# Antibody Fv design against a cellulose binding domain-containing protein

The target was a cellulose binding domain-containing protein from Pseudonocardiaceae, possibly a single domain of it.

Target sequence: MATARVTSSWQGGFQADVTVTNTGTARLNGWTVTWAKSGDQTINSLWNGRLTQTGTSVSVDDVGWNGTLAPGASGSFGYTASGATSTPELTCRVR

Starting Fv, with VH and VL each numbered sequentially: VH: EVKLEESGGGLVQPGGSMKLSCVASGFEVEYVPINWVRQSPEKGLDWVAEIRQGVNGPVTHYAESVKGRFTISRDDSKNSVYLQMNNLRPEDTGIYYCTPKLGDLYYWGQGTLVTVSA VL: DVVMTQTPLSLPVSLGDQASISCRSSQSLDFNGVPYGLHWFLQKPGQSPKLLIYKGSNRASGVPERFSGSGSGTDFTLKISRVEAEDLGVYFCSQDLNFRWTFGGGTKLEIK

Backbone model:
Amino acid sequence: MATARVTSSWQGGFQADVTVTNTGTARLNGWTVTWAKSGDQTINSLWNGRLTQTGTSVSVDDVGWNGTLAPGASGSFGYTASGATSTPELTCRVR
Amino acid sequence: EVKLEESGGGLVQPGGSMKLSCVASGFEVEYVPINWVRQSPEKGLDWVAEIRQGVNGPVTHYAESVKGRFTISRDDSKNSVYLQMNNLRPEDTGIYYCTPKLGDLYYWGQGTLVTVSA
Amino acid sequence: DVVMTQTPLSLPVSLGDQASISCRSSQSLDFNGVPYGLHWFLQKPGQSPKLLIYKGSNRASGVPERFSGSGSGTDFTLKISRVEAEDLGVYFCSQDLNFRWTFGGGTKLEIK
């Protein structure tokens, strides 16, 4: 389960945190979060994740230390973007 | 286990230069925001610079008091972060800490002492 | 820059007392009611700072439950319910919003 929250905003941009929570009963050994950018957003920086972009598709993999999640535990990454402040609909895949 | 080892500090005259190093283990410096913060008895804790992941290479930020004189950089192959300090002033004296932020958690090294004095 | 003001500068206590440290910011730190960038650190004598609290009220791993952070907007408080000897040192608040990290002046917790 992945949830995005805007944590700060300024003129022309914003910062968001994405939290990945293991809502299952088994340990996770990694995660990938994907979403589609809105047409006017540009991701400027991203930390605590391995960013891959293809067209409007954004994919973020864990970086190891934040990817091993016991049941109920969470990992996170953050990013900044230009454009209108918004939180996307996220898809989360686990390993 | 996060480990940080700062080095490169010492005594330098005003106007001089010095380069600090921070060798990290337990995480990859490429993906984590990393700061230099300094501490002195007169000024307390004083943020100096930050390097973080960007889409087109690393993104850096500097405190106004060091902008134009200090350069933060990193070498991902050595898992290290650097602070090049030029035109040093007595007010730059302090213990310099390497401080990465992993998620919501800040970590601190043991620091390296920089003394700027005639 | 966002100025962080801590009070008191020195807080003498007896072991077992409750301690309360105040931190005030020159601008609101909240986004949607959450002070995302507010941190508290403890620096014990001879050591580097160590994170206690993030996002205003969340304890870092291994931090005892006797530490609690509260507040929102511009006013924040760190409480220690029963001070122990290992709690002595200097406490700092900080904020890291908008790519500018600023610190309070510190509060020294010491024995009466």

All structures and effects described here were predicted by computation and assessed at the binding interface, not measured.

Candidate 1. With VH Gly103Leu, VL Tyr36Lys and VL Phe99Glu together, the modelled interface deteriorated. In the starting design, VH Gly103 in CDR-H3 had grazed target Asn48, Trp65 and Ser76, while VL Tyr36 rested against target Thr7 and VL Phe99 against target Trp10 and Thr80. The variant could not be placed reliably, so its contacts were unknown. Exchanging two aromatic rings for charged side chains may have cost packing, but no single mutation could be blamed.

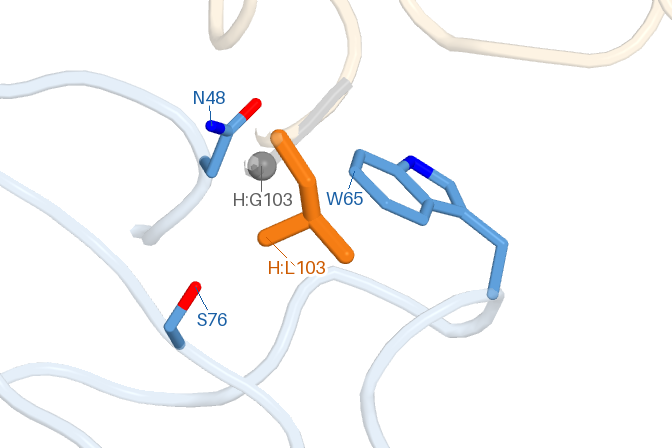
VH Gly103Leu near target Asn48, Trp65 and Ser76, with the old side chain in gray, the new one in orange and target residues in blue. These views use one predicted model apiece and draw its polar contacts as dashes; the text goes by what most predictions agree on, which may be fewer bonds.

Candidate 2. VL Phe31Tyr left the modelled interface essentially unchanged. The phenylalanine in CDR-L1 had lain along target Val6, Thr7 and Ser8, and the tyrosine covered the same stretch of strand and reached Ser9 as well. Elsewhere, VH Phe27 settled against target Trp65 and VH Gln53 against target Trp47. Either ring seemed to suit these small target side chains, and the extra contacts brought no clear benefit. The starting design was kept.

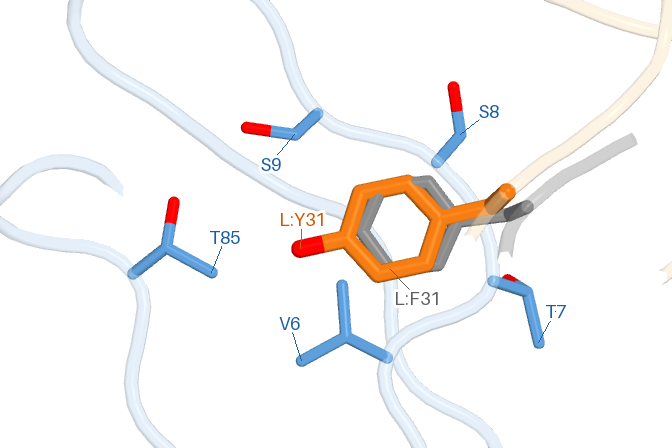
VL Phe31Tyr beside target Val6, Thr7, Ser8 and Ser9.

Candidate 3. VL Asp30Ser made no appreciable difference to the modelled interface. Neither the aspartate nor the serine held a lasting contact with the target, which probably explained why removing the charge mattered so little. The mutation was not carried forward.

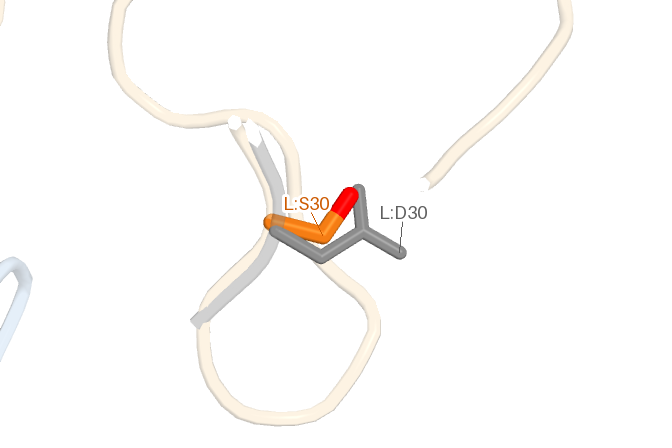
VL Asp30Ser, with no target residue near enough to be drawn.

Candidate 4. The combination of VH Gly26Pro, VH Leu102Phe and VL Phe31Asp made the modelled interface deteriorate sharply. VH Gly26 had made no regular target contact, but VH Leu102 had leaned on target Trp65 and VL Phe31 had covered target Val6 to Ser8. No dependable binding geometry emerged for the variant. The aspartate removed a broad nonpolar face, the larger ring might have crowded target Trp65, and proline could have strained the backbone leading into CDR-H1. These possibilities could not be separated.

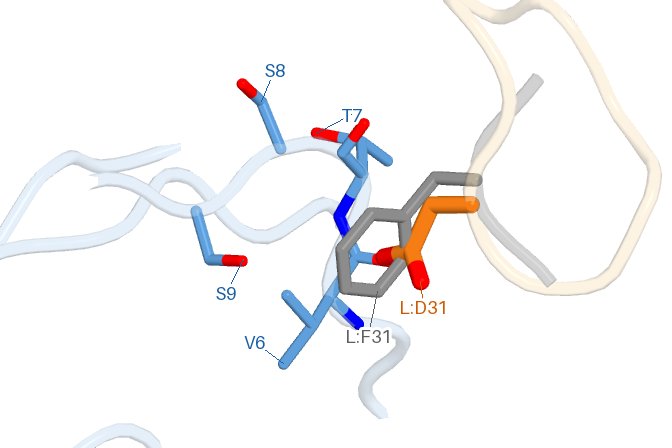
VL Phe31Asp beside target Val6, Thr7, Ser8 and Ser9.

Candidate 5. VH Gln53Met, VH Gly54Lys and VL Asn98Ile also produced a large deterioration of the modelled interface. VH Gln53 in CDR-H2 had touched target Leu46 and hydrogen-bonded to the backbone of target Gly49. VH Gly54 had brushed target Asn44 and Ser45, and VL Asn98 had hydrogen-bonded to target Ser8. The variant's position on the target was too uncertain to read contacts from. Methionine and isoleucine cannot replace an amide's hydrogen bonds, and lysine added bulk close to a target strand, so any of the mutations might have contributed.

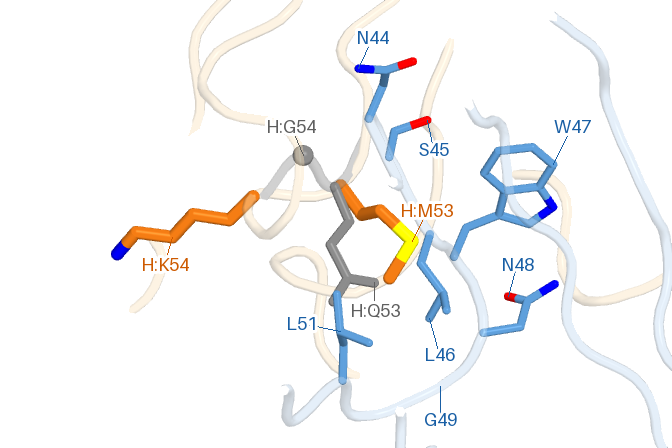
VH Gln53Met and Gly54Lys, laid onto the earlier design's pose, near target Asn44 to Gly49 and Leu51.

Candidate 6. After VH Val55Ile, the modelled interface stayed much as it was. Valine had sat against target Ile43 and Asn44, with a backbone-to-backbone hydrogen bond to Asn44. Isoleucine kept the side-chain contacts and extended to target Ser45, but the hydrogen bond was no longer seen. The gain and loss may have offset each other, and valine was retained.

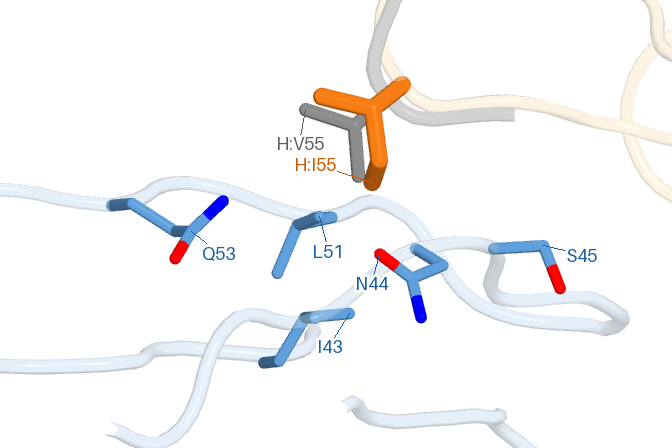
VH Val55Ile next to target Ile43, Asn44 and Ser45.

Candidate 7. VH Tyr31Phe was neutral for the modelled interface. Both residues lay against target Arg50 and Val63 and formed a backbone hydrogen bond with target Asn48. Only the tyrosine's hydrogen bond to target Arg50 disappeared, suggesting that the ring and main chain did most of the work at this CDR-H1 position. The starting design remained the best design so far.

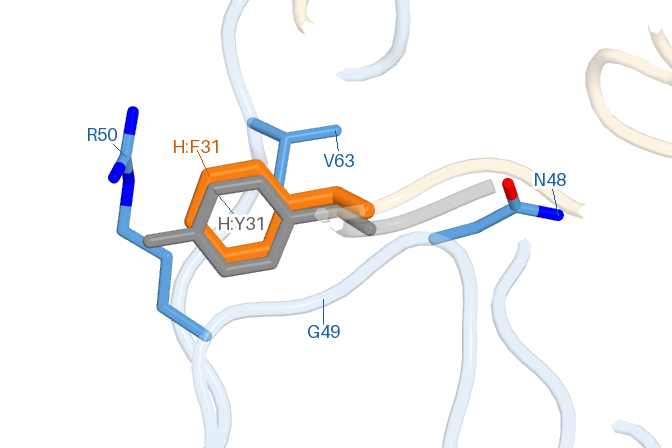
VH Tyr31Phe among target Asn48, Gly49, Arg50 and Val63.

Candidate 8. With VH Arg52Phe, VL Tyr36Phe and VL Gly37His, the modelled interface improved greatly. VH Arg52 had contacted only target Trp47, whereas the phenylalanine lay across both Ser45 and Trp47. VL Phe36 kept the tyrosine's contact with target Thr7 and added target Asp17. VL His37 hydrogen-bonded to the backbone of target Thr7, where glycine had made no stable contact. In addition, VH Val32 met target Trp65 and VL Phe99 met target Trp47, while VH Gln53 lost its packing with target Leu46 and its bond to Gly49.

An uncharged ring plausibly suited the tryptophan surface better than arginine, and histidine supplied a polar partner for the target's main chain. The credit belonged to the set, and all three mutations were carried forward in the new best design so far.

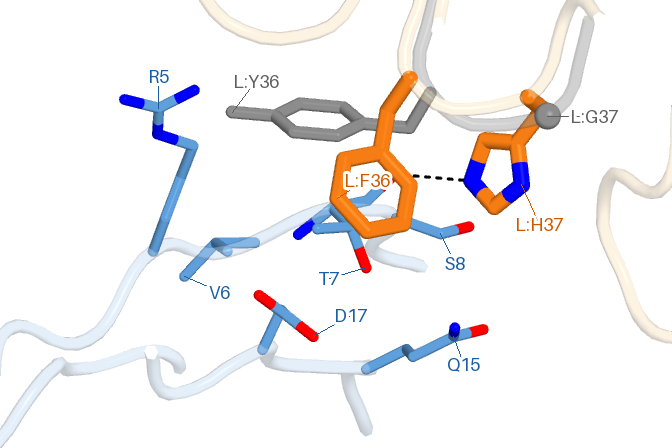
VL Tyr36Phe and Gly37His near target Arg5 to Ser8, Gln15 and Asp17.

Candidate 9. Adding VH Phe27Leu caused the modelled interface to deteriorate. The phenylalanine had only skimmed target Trp65, and leucine had no consistent target contact. VL Lys55 gained a salt bridge with target Asp17, while VL Asn98 lost its hydrogen bond to target Ser8. So light a contact hardly explained the result, and the ring may also have helped to shape CDR-H1. Candidate 8 was kept.

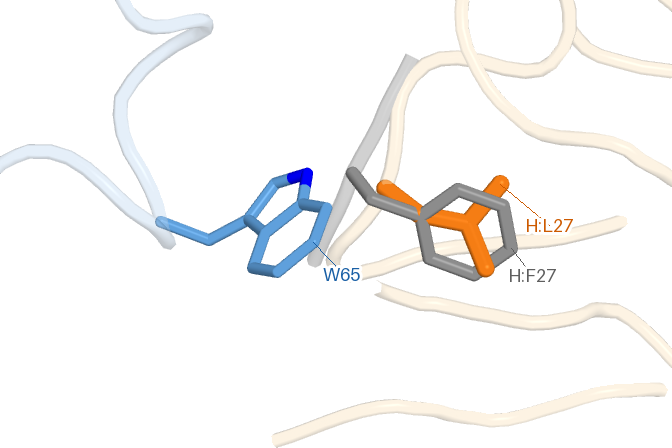
VH Phe27Leu near target Trp65.

Candidate 10. The reversions VH Phe52Arg and VL Phe36Tyr, combined with VL Asp96Asn, gave a poorer modelled interface than candidate 8. VH Arg52 kept target Trp47 but lost Ser45, and VL Tyr36 kept target Thr7 but lost Asp17. VL position 96 stayed clear of the target with either residue. VH Gln53 rearranged its bonding to target Leu46 and regained its bond to Gly49, but the contacts of VH Val32 with target Trp65 and VL Asn98 with target Ser8 were lost. The result was consistent with at least one of the phenylalanines being useful, although the third mutation prevented a clean test.

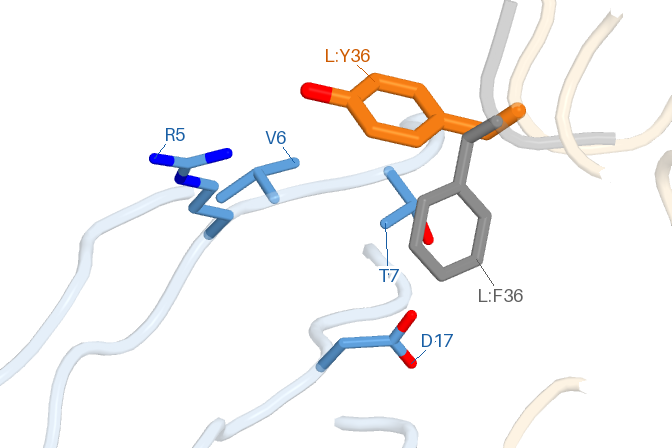
VL Phe36Tyr near target Arg5, Val6, Thr7 and Asp17.

Candidate 11. When VH Phe27Tyr, VH Phe52Ala and VH Leu102Tyr were introduced, the modelled interface deteriorated markedly. VH Tyr27 lost the faint contact with target Trp65, and VH Ala52 no longer reached target Ser45 or Trp47. VH Tyr102 lay against target Trp65, as leucine had. New hydrogen bonds from VH Gln53 to the backbone of target Leu46 and Gly49 did not compensate, nor did a salt bridge between VL Lys55 and target Asp17. Uncovering target Trp47 at position 52 was the most visible loss, though the tyrosines may have shared the blame.

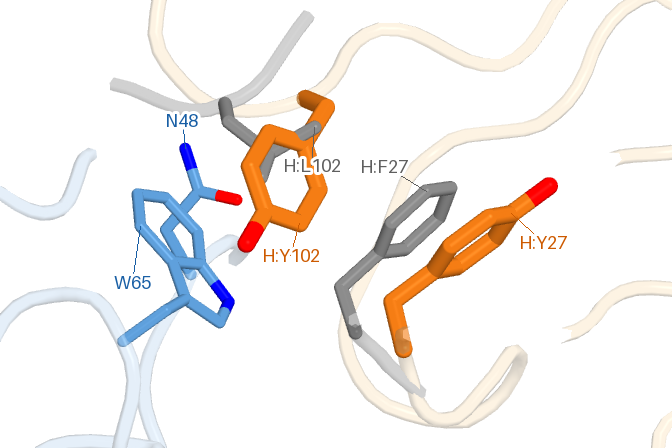
VH Leu102Tyr and Phe27Tyr near target Asn48 and Trp65.

Candidate 12. VH Val55Pro, VH Lys101Ile and VL His37Arg together led to a severe deterioration of the modelled interface. VH Val55 had engaged target Ile43 and Asn44, including the backbone bond to Asn44. VH Lys101 had been in light contact with target Asn48, and VL His37 had bonded to the backbone of target Thr7. The prediction did not settle on a trustworthy complex. Proline lacks a backbone NH and restricts loop shape, and arginine may have been too long for the histidine's site, but neither explanation was tested alone. Candidate 8 remained the best design so far.

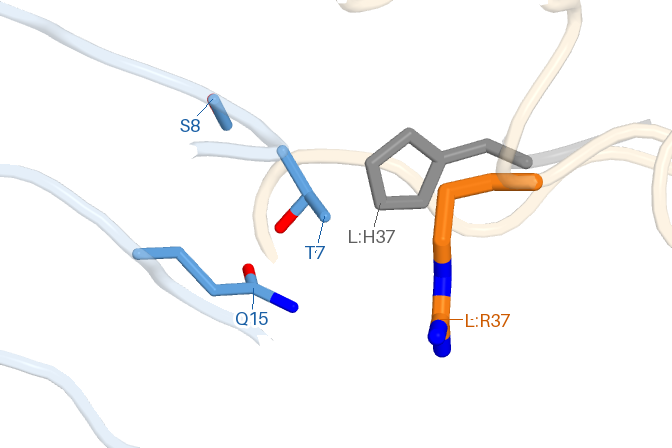
VL His37Arg, laid onto the earlier design's pose, near target Thr7, Ser8 and Gln15.

Candidate 13. VL Phe31Tyr, this time made on candidate 8, improved the modelled interface. Here the phenylalanine had touched only target Thr7 and Ser8, and tyrosine extended the contact to Val6. VL His37 also closed against target Thr7 and VL Lys55 formed a salt bridge with target Asp17, although VL Asn98 lost its bond to target Ser8. The same mutation had been neutral in candidate 2, where phenylalanine already reached target Val6. Tyrosine may therefore have restored coverage that the remodelled CDR-L1 had given up. This became the best design so far.

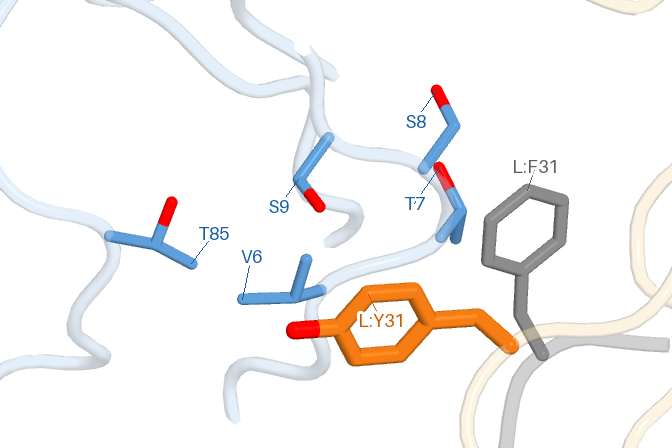
VL Phe31Tyr alongside target Val6, Thr7, Ser8 and Ser9.

Candidate 14. With VH Phe27Leu made on candidate 13, the modelled interface deteriorated. The marginal contact with target Trp65 vanished again, and VH Val32 also lost touch with that tryptophan. Having failed as a single mutation in two backgrounds, leucine appeared to support this part of CDR-H1 less well than the larger ring. Phenylalanine was retained.

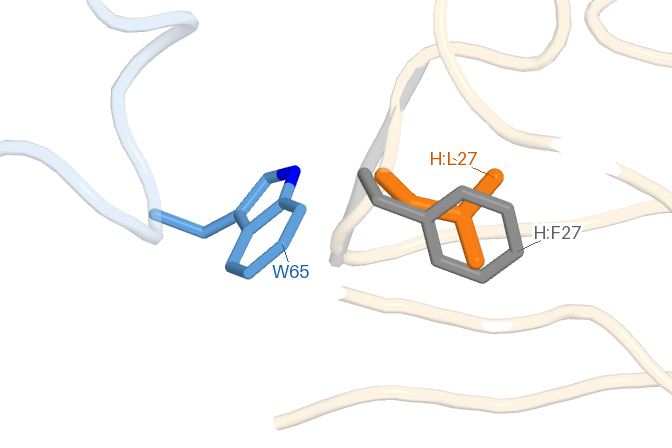
VH Phe27Leu in the vicinity of target Trp65.

Candidate 15. VH Gly103Asp brought an improvement in the modelled interface. Glycine had made only glancing contact with target Asn48, Trp65 and Ser76. Aspartate fitted against target Trp65, Gly75 and Ser76, and hydrogen-bonded to Asn66 and to both the side chain and backbone of Ser76. VH Val32 lost its packing with target Trp65. A short carboxylate seemed well matched to this cluster of hydrogen-bond donors, which the leucine of candidate 1 could not have satisfied. Since the mutation was made alone, the gain could be assigned to it, and this became the best design so far.

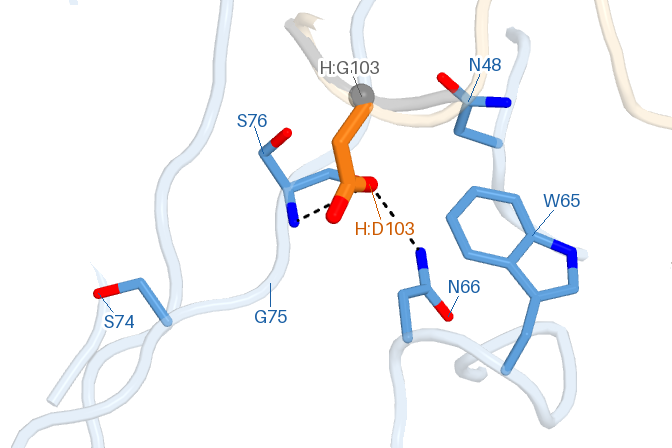
VH Gly103Asp among target Asn48, Trp65, Asn66, Ser74, Gly75 and Ser76.

Candidate 16. Under VH Phe27Leu, VH Glu28Asp and VH Val32Gly, the modelled interface deteriorated substantially. VH Phe27 had by now come to rest on target Trp65, and leucine preserved that contact. VH Glu28 had formed a salt bridge with target Arg50, but the shorter aspartate lost it and merely brushed target Trp65. VH Gly32 kept the valine's light contact with target Asn48 but not with Trp65. VH Asp103 also lost its bond to target Asn66. VL Tyr31 gained target Ser9 and VH Asp104 moved away from the like-charged target Asp17, without rescuing the design. The broken salt bridge and a looser CDR-H1 were plausible causes, and candidate 15 was kept.

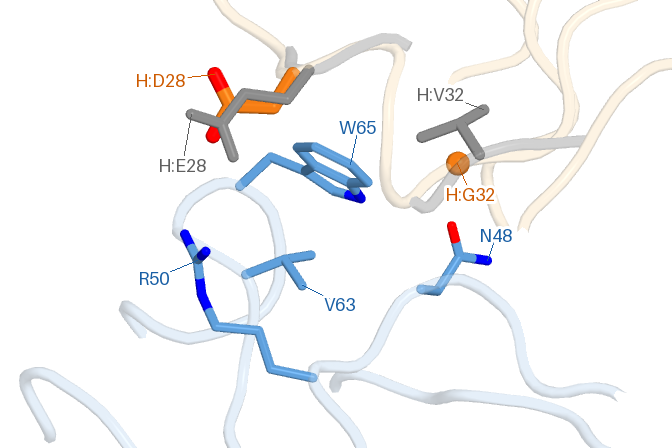
VH Glu28Asp and Val32Gly near target Asn48, Arg50, Val63 and Trp65.

Candidate 17. VL Phe36Asp neither improved nor worsened the modelled interface appreciably. The ring had lain against target Arg5 and Thr7, while aspartate contacted only Thr7 and formed no salt bridge with Arg5. VL Asn98 regained its hydrogen bond to target Ser8, and VH Asp103 lost its bond to the side chain of target Ser76. An aromatic residue thus seemed dispensable at VL position 36 in this background. The mutation was not adopted.

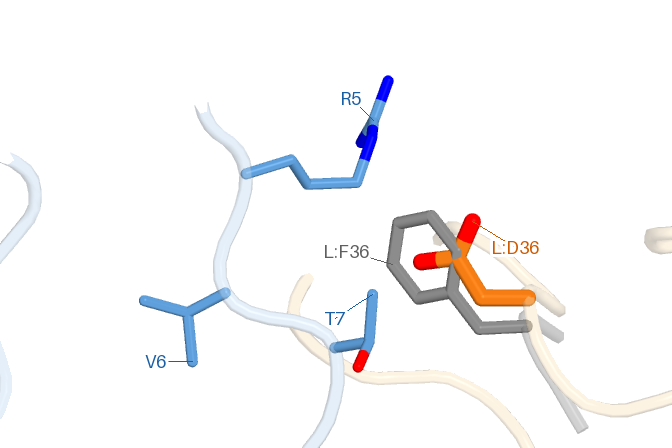
VL Phe36Asp beside target Arg5, Val6 and Thr7.

The best design overall was candidate 15, carrying VH Arg52Phe and Gly103Asp with VL Phe31Tyr, Tyr36Phe and Gly37His. Its interface was predicted with confidence and was greatly improved over the start.

Final sequence: VH: EVKLEESGGGLVQPGGSMKLSCVASGFEVEYVPINWVRQSPEKGLDWVAEIFQGVNGPVTHYAESVKGRFTISRDDSKNSVYLQMNNLRPEDTGIYYCTPKLDDLYYWGQGTLVTVSA VL: DVVMTQTPLSLPVSLGDQASISCRSSQSLDYNGVPFHLHWFLQKPGQSPKLLIYKGSNRASGVPERFSGSGSGTDFTLKISRVEAEDLGVYFCSQDLNFRWTFGGGTKLEIK

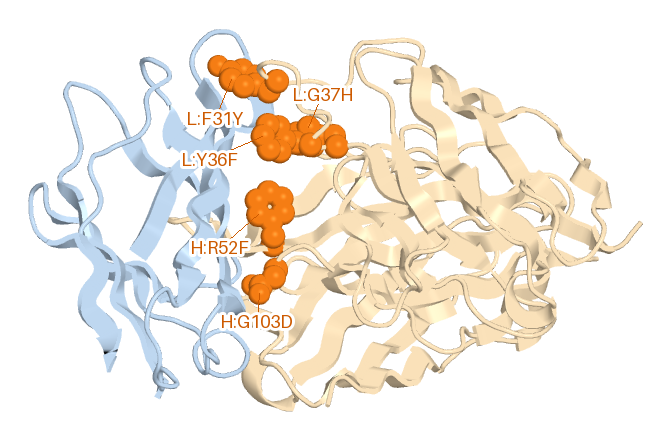
The whole final complex, with the target in pale blue, the binder in pale orange and side chains that differ from the start as orange spheres.

For this target, the predictions favored nonpolar cover for two tryptophans. Target Trp47 was met by VH Phe52, VH Pro33 and VL Phe99, and target Trp65 by VH Phe27 and Leu102. Beside Trp65, a short hydrogen-bond acceptor, aspartate at VH 103, suited target Asn66 and Ser76. Target Arg50 paired with glutamate at VH 28 and a ring at VH 31, whose hydroxyl was optional. Backbone bonds from VH Tyr31, Gln53 and Val55 held target Asn48, Leu46 and Asn44, respectively, and VH 55 accepted either valine or isoleucine.

Along target Val6 to Ser8, the favored arrangement was tyrosine at VL 31 with histidine at VL 37 bonding to the main chain, while VL 30 and 36 tolerated the single mutations tried. Target Asp17 paired with VL Lys55, although that salt bridge also appeared in poorer designs, and it still lay close to the like-charged VH Asp104.

The clearest thing to avoid was leucine at VH 27. With less certainty, because they were tried only in combinations, the predictions also disfavored shrinking VH 28, 32 or 52, placing aromatic rings at VH 102, putting proline at VH 26 or 55, and replacing the rings at VL 31 or 99 with acidic side chains.